Designing a nanobody against a YcfA family protein

The surface this nanobody covers on its target, a YcfA family protein from the Patescibacteria group, is mostly β-strand and adjoining loop. It offers exposed backbone, valines, a phenylalanine, a proline and lysines. The structures here are models, and every effect on binding is a prediction drawn from them.

Target sequence: MPKLTQLKPREIEKILSNNGFVVNVSKSSHKQYFNPKTKAHTTVSFHSKAIPVGTLRSIIRQSQLNSDLFRR

Starting nanobody: QVQLQESGGGLVQAGGSLRLSCAASGSLFGIYIMGWYRQAPGKEREFVATISRNGQTMYADSVKGRFTISRDNAKNTVYLQMNSLKPEDTAVYYCAVIPFPPERPGSFTEYWGQGTQVTVSS

Predicted structure:
Amino acid sequence: MPKLTQLKPREIEKILSNNGFVVNVSKSSHKQYFNPKTKAHTTVSFHSKAIPVGTLRSIIRQSQLNSDLFRR
Amino acid sequence: QVQLQESGGGLVQAGGSLRLSCAASGSLFGIYIMGWYRQAPGKEREFVATISRNGQTMYADSVKGRFTISRDNAKNTVYLQMNSLKPEDTAVYYCAVIPFPPERPGSFTEYWGQGTQVTVSS
């Protein structure tokens, strides 16, 4: 399996949206995502150009999605 | 605190239609997601449909094409138009909302209505 690497916030958003998550529109740089079927939720910061691997692992855990969806 | 007022349930023959409404009131900063869930006797509560503040919708496969969710943001009200009803749609239907912003990171508070009975006879 390819190693998990950092991703851009918009890449993470696309994966979440393709896998049942609905984004909450706000003025904050932090966007919230919720999956109505699974009740999973997570937050992605749009402050930075890239999300480090450690933060990405937390997002994946909170999303309850398979980590393979986030590998390039 | 958020209060939810549901209406529109009842008894209907198979093939018929019902429209459920749920109005949210109370101390609200905003509402992120409004939706409907249902629970048939002896079964777990299951997802039916949701709509976000921006109008993005999601439906359970079992209701897609027959049910339509909509919301009126000015009234903080969500609707579920249920067409082509089947006996398997019989359940207590619950309105649920998730307010914005979340109370704390990593947690979401869901507010639930009392439920309204929908019974579809053959």

Numbering runs sequentially along each chain, with no antibody scheme. All edits are in the binder, and each trial is compared with the working design, the best so far.

1. I33→W + N54→M + E110→Y is predicted to diminish binding. Beforehand, I33 in CDR1 rests on the target's V22 and F34, E110 in CDR3 forms a salt bridge with target K39, and N54 in CDR2 has no stable partner. The variant has no reliable pose, so excess bulk and lost charge are only possible explanations.

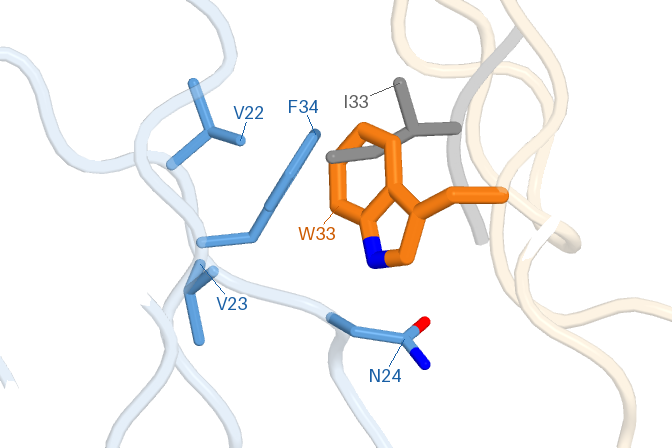
I33→W near target V22, V23, N24 and F34, with the old side chain gray, the new one orange and target residues blue. In every panel, a dashed line is a polar contact in that particular model; the discussion ignores those that don't recur across predictions.

2. With Y32→I + Q56→N + S107→G, the modelled interaction gets weaker. Binder Y32 starts out hydrogen-bonded to the backbone of target V22 and Q32 and lies against V23, N24 and F34, while binder Q56 and S107 make little contact. Isoleucine has no hydroxyl to offer, but without a dependable pose the cause stays open.

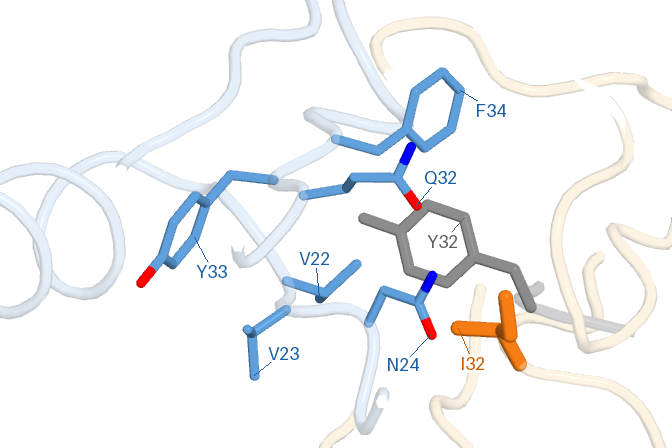
Y32→I beside target V22, V23, N24, Q32, Y33 and F34.

3. Y32→A + I33→L leaves predicted binding about the same. Leucine covers target V22 and F34 as isoleucine does, while alanine makes no lasting contact. The tyrosine thus appears dispensable despite its many contacts. The starting sequence remains the working design.

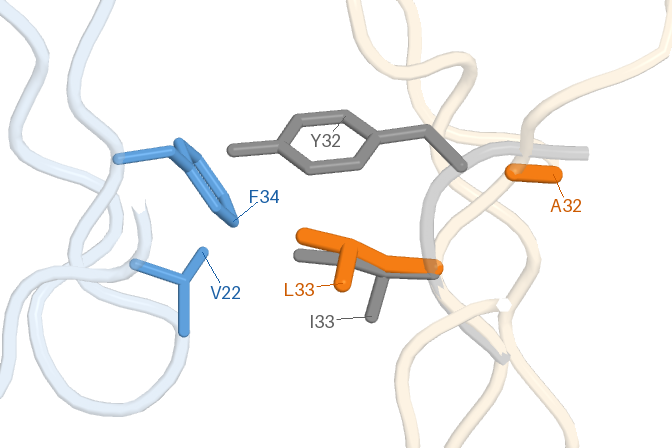
Y32→A + I33→L near target V22 and F34, with the old binder overlaid on the new pose.

4. I33→F + I98→F + G106→T is predicted to boost binding. Binder F33 adds the target's V23 and N24 to its V22 and F34 contacts, and F98 in CDR3 reaches K39 as well as F34. T106 only grazes target H41, losing glycine's backbone hydrogen bond. The pose shifts: binder N54 and Q56 now bond to the backbone of target V25 and V23, while binder Y32 loses its bond to V22. Broader packing by the rings and better CDR2 placement may both help. All three edits carry forward.

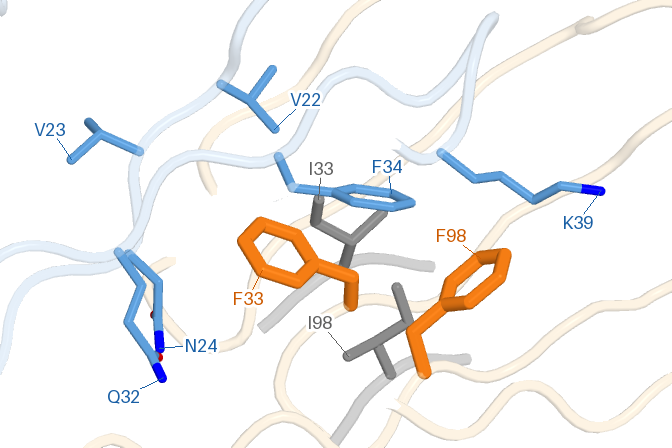
I33→F + I98→F among target V22, V23, N24, Q32, F34 and K39.

5. F100→N + F108→Y makes the modelled interaction weaker. Both CDR3 rings lie against target H41 in the working design, with F100 also touching target Q32 and F108 touching F34. Added polarity might disturb this patch, though no trustworthy pose emerges to show how.

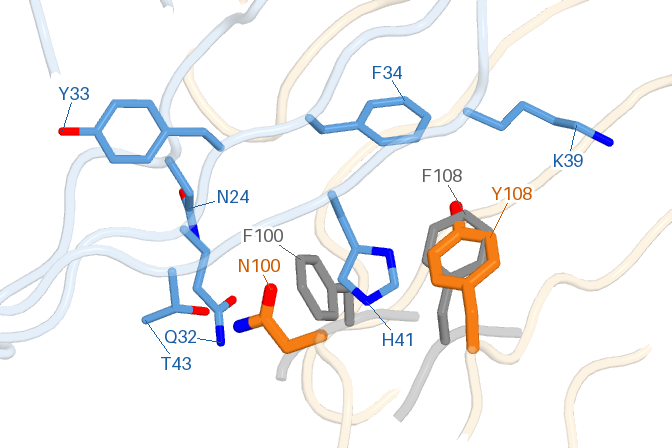
F100→N + F108→Y with target N24, Q32, Y33, F34, K39, H41 and T43.

6. S52→T + F108→L is predicted to boost binding. Where serine in CDR2 only brushes target V23 and N24, threonine sits against V22, plausibly helped by its extra methyl group. Leucine keeps the contacts with target F34 and H41, so a ring seems unnecessary there. The pair is adopted, even though binder N54 and F100 lose hydrogen bonds.

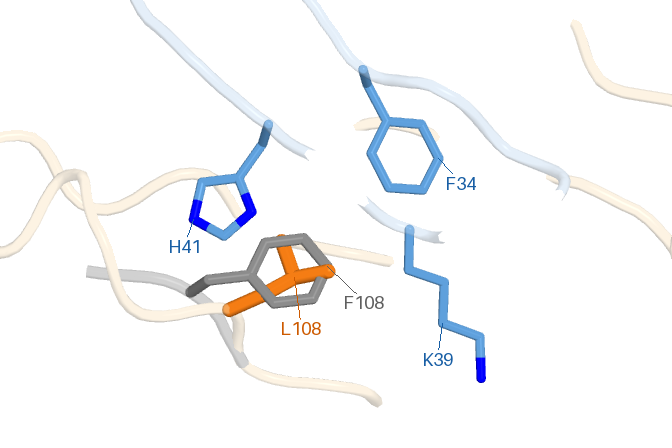
F108→L next to target F34, K39 and H41.

7. After F33→Q + F98→Q + F100→Y, the modelled interaction gets much weaker. Binder F33 and F98 both cover target F34, and F100 meets target Q32 and H41. No reliable pose is found. Flexible, polar glutamines are probably poor cover for an exposed aromatic ring, although the tyrosine's share is unknown.

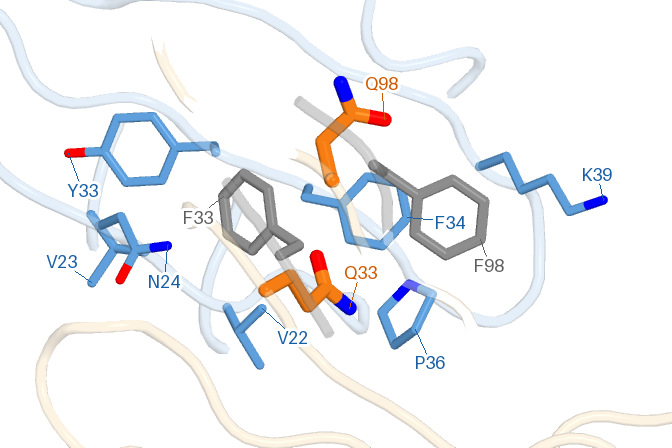
F33→Q + F98→Q near target V22, V23, N24, Y33, F34, P36 and K39, with the variant overlaid on the earlier design's pose.

8. S107→R + E110→W is predicted to diminish binding sharply. S107 hardly reaches target H41, but E110 pairs with target K39. The edits remove a negative charge and add a positive one, which may suit this lysine-bearing surface badly. Again, there is no dependable pose to check.

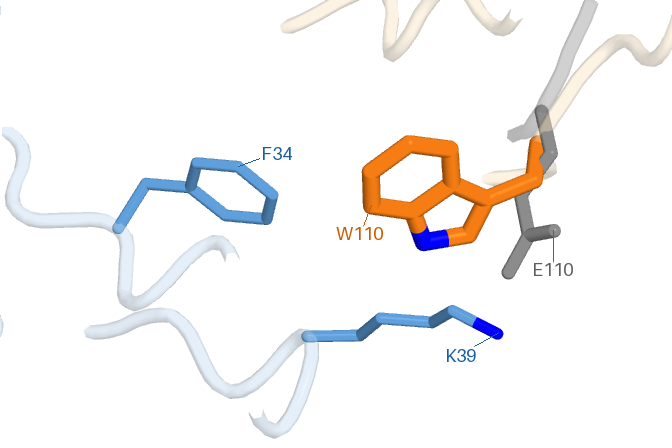
E110→W beside target F34 and K39.

9. With Q56→N + F100→R, the modelled interaction gets stronger. The shorter asparagine keeps its hydrogen bond to the target's V23 backbone but leaves V22. Arginine gives up phenylalanine's contacts with target Q32 and H41, while binder Y32 and F33 gain packing on target Q32 and Y33, respectively. Binder E110 loses its salt bridge, and the contacts do not clearly explain the gain. Both edits join the working design.

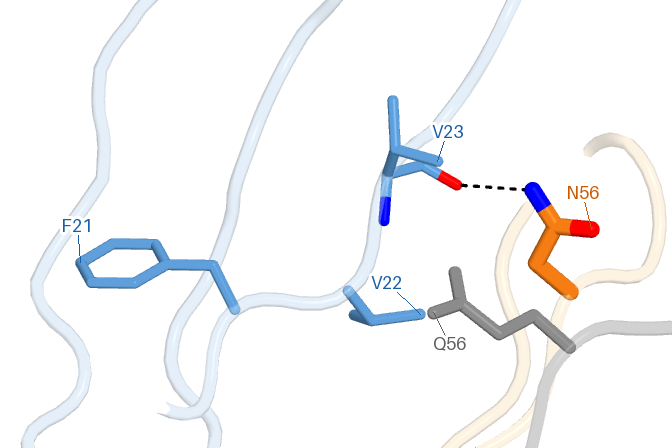
Q56→N alongside target F21, V22 and V23.

10. F33→W + T50→Y + R53→Y is predicted to diminish binding greatly. Binder F33 is surrounded by target V22, N24, Q32, Y33 and F34. In CDR2, T50 rests on target P36, and the R53 backbone bonds to target N24. The large rings may crowd these sites, but the variant yields no credible pose.

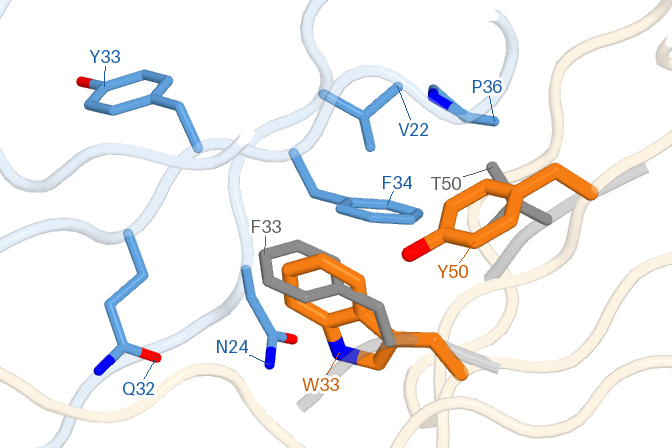
F33→W + T50→Y among target V22, N24, Q32, Y33, F34 and P36.

11. F33→Y alone makes the modelled interaction much weaker. The new ring still touches target V22, N24 and F34, but trades target Q32 and Y33 for H41. Binder Y32 and P101 also lose packing. The only chemical difference is a hydroxyl, and it finds no hydrogen-bond partner on the target, suggesting a snug site with little tolerance for a polar tip.

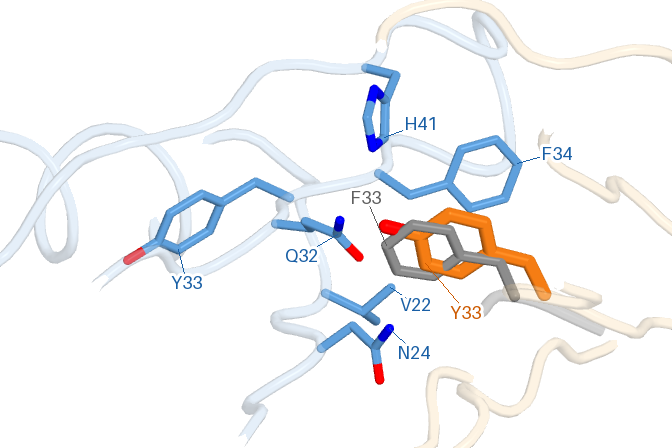
F33→Y with target V22, N24, Q32, Y33, F34 and H41.

12. N54→S alone is predicted to boost binding. By now, asparagine bonds through its backbone to target N24 and also to the backbone of V25. Serine preserves these bonds and replaces packing on N24 with another hydrogen bond to it, while binder T52 gains one to the target's V23 backbone. The smaller side chain probably lets CDR2 fit the strand more closely. Serine is kept.

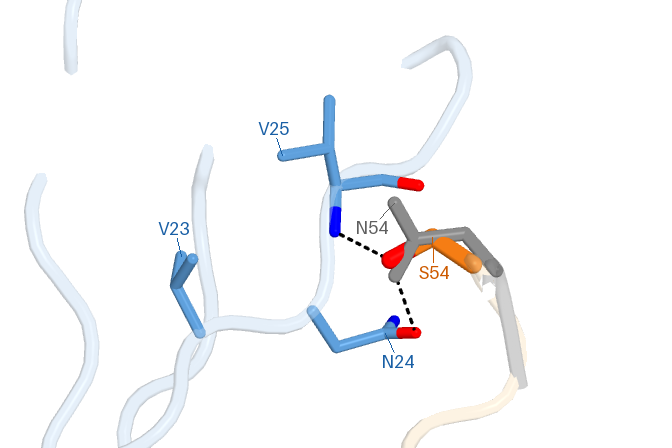
N54→S against target V23, N24 and V25.

13. Y32→I + M58→A + L108→Y produces essentially no change in predicted binding. Binder I32 touches target N24 and Q32 just as tyrosine does. In CDR2, methionine spans target G20, F21, V22 and P36, whereas alanine scarcely reaches V22. Y108 retains target H41 but not F34. The contacts do not show why these losses cost so little, and the edits are set aside.

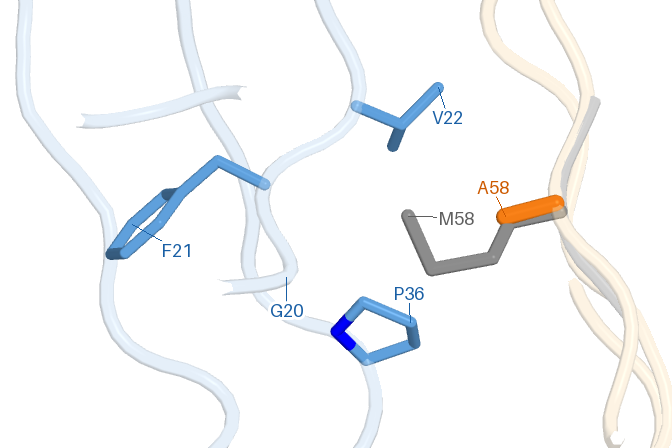
M58→A near target G20, F21, V22 and P36.

14. With T52→S + S54→L + F98→L, the modelled interaction gets far weaker. T52 and S54 supply hydrogen bonds along target V23 to V25, and F98 contacts target F34 and K39. Leucine at 54 cannot form serine's side-chain bonds, and the other edits trim nonpolar surface. With no reliable pose, these effects cannot be separated.

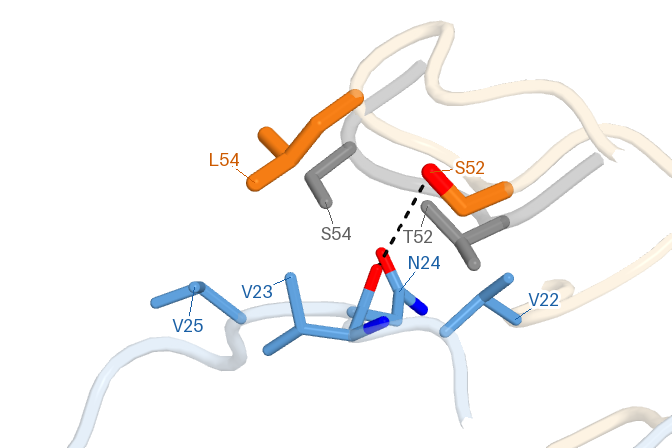
S54→L + T52→S along target V22, V23, N24 and V25.

15. T52→V + S107→E is predicted to diminish binding. Valine resembles threonine in shape and still meets target V22 and N24, but both the packing on V23 and the bond to its backbone disappear. E107 finds no stable partner, and nearby binder L108 comes away from target F34 and H41. Either the missing hydroxyl or the disturbed CDR3 could be responsible.

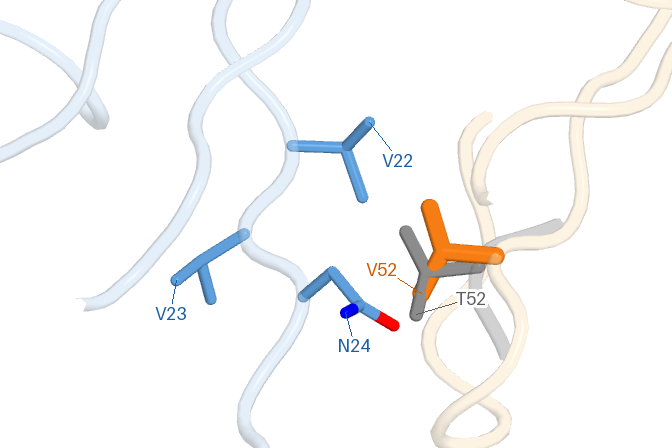
T52→V beside target V22, V23 and N24.

16. Y32→I + M58→L + F98→Y makes the modelled interaction stronger. Binder I32 keeps target N24 but not Q32. L58 retains target V22 and P36 while releasing G20 and F21, and Y98 stays on F34 while leaving K39. Binder E110 regains its salt bridge with that lysine, and N56 packs against target V23. These gains may outweigh the lost packing, though no single edit can be credited. All three are kept.

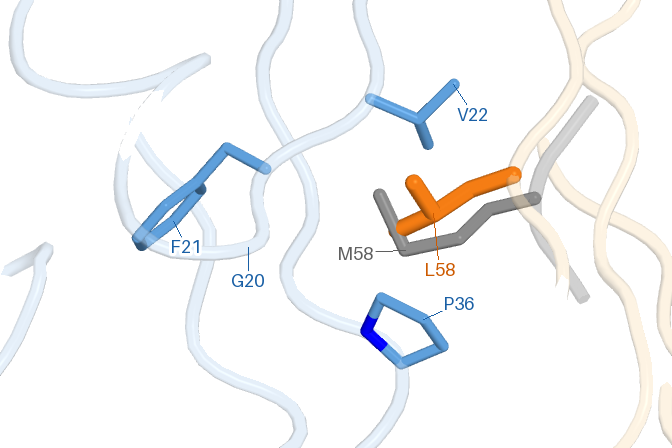
M58→L near target G20, F21, V22 and P36.

The design from trial 16 is the best overall, with a confidently modelled interface and much stronger predicted binding than the start. It carries Y32→I + I33→F + S52→T + N54→S + Q56→N + M58→L + I98→Y + F100→R + G106→T + F108→L.

Final nanobody: QVQLQESGGGLVQAGGSLRLSCAASGSLFGIIFMGWYRQAPGKEREFVATITRSGNTLYADSVKGRFTISRDNAKNTVYLQMNSLKPEDTAVYYCAVYPRPPERPTSLTEYWGQGTQVTVSS

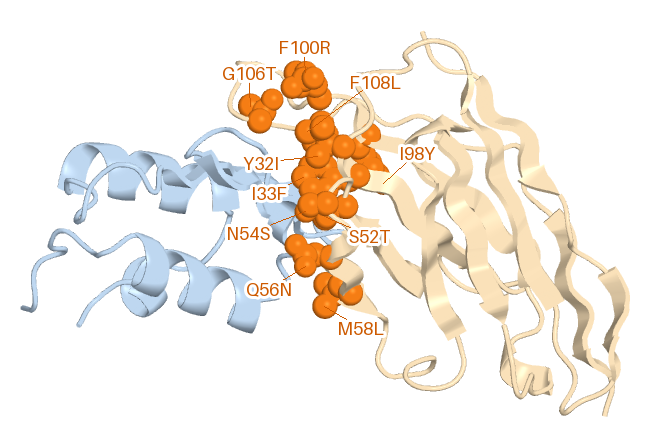
The whole final complex, with the target pale blue, the binder pale orange and side chains that differ from the start as orange spheres.

The predictions favor nonpolar cover for the target's F34, supplied by phenylalanine at binder position 33, an aromatic ring at 98 and leucine at 108. Along target V23 to V25, they favor compact hydrogen-bonding side chains in CDR2: T52, S54 and N56. Binder T50 and L58 cover target V22 and P36, while framework Y37 and F47 meet the P36 loop and binder E110 pairs with target K39. Positions 32 and 100 do not appear to need their original rings.

The clearest thing to avoid is tyrosine at 33, and serine at 54 is the only gain traced to a single edit. The models also disfavor tryptophan or glutamine at 33, aromatics at 110, charge at 107, and loss of the hydroxyl at 52 or 54, although each of those warnings rests on combined edits.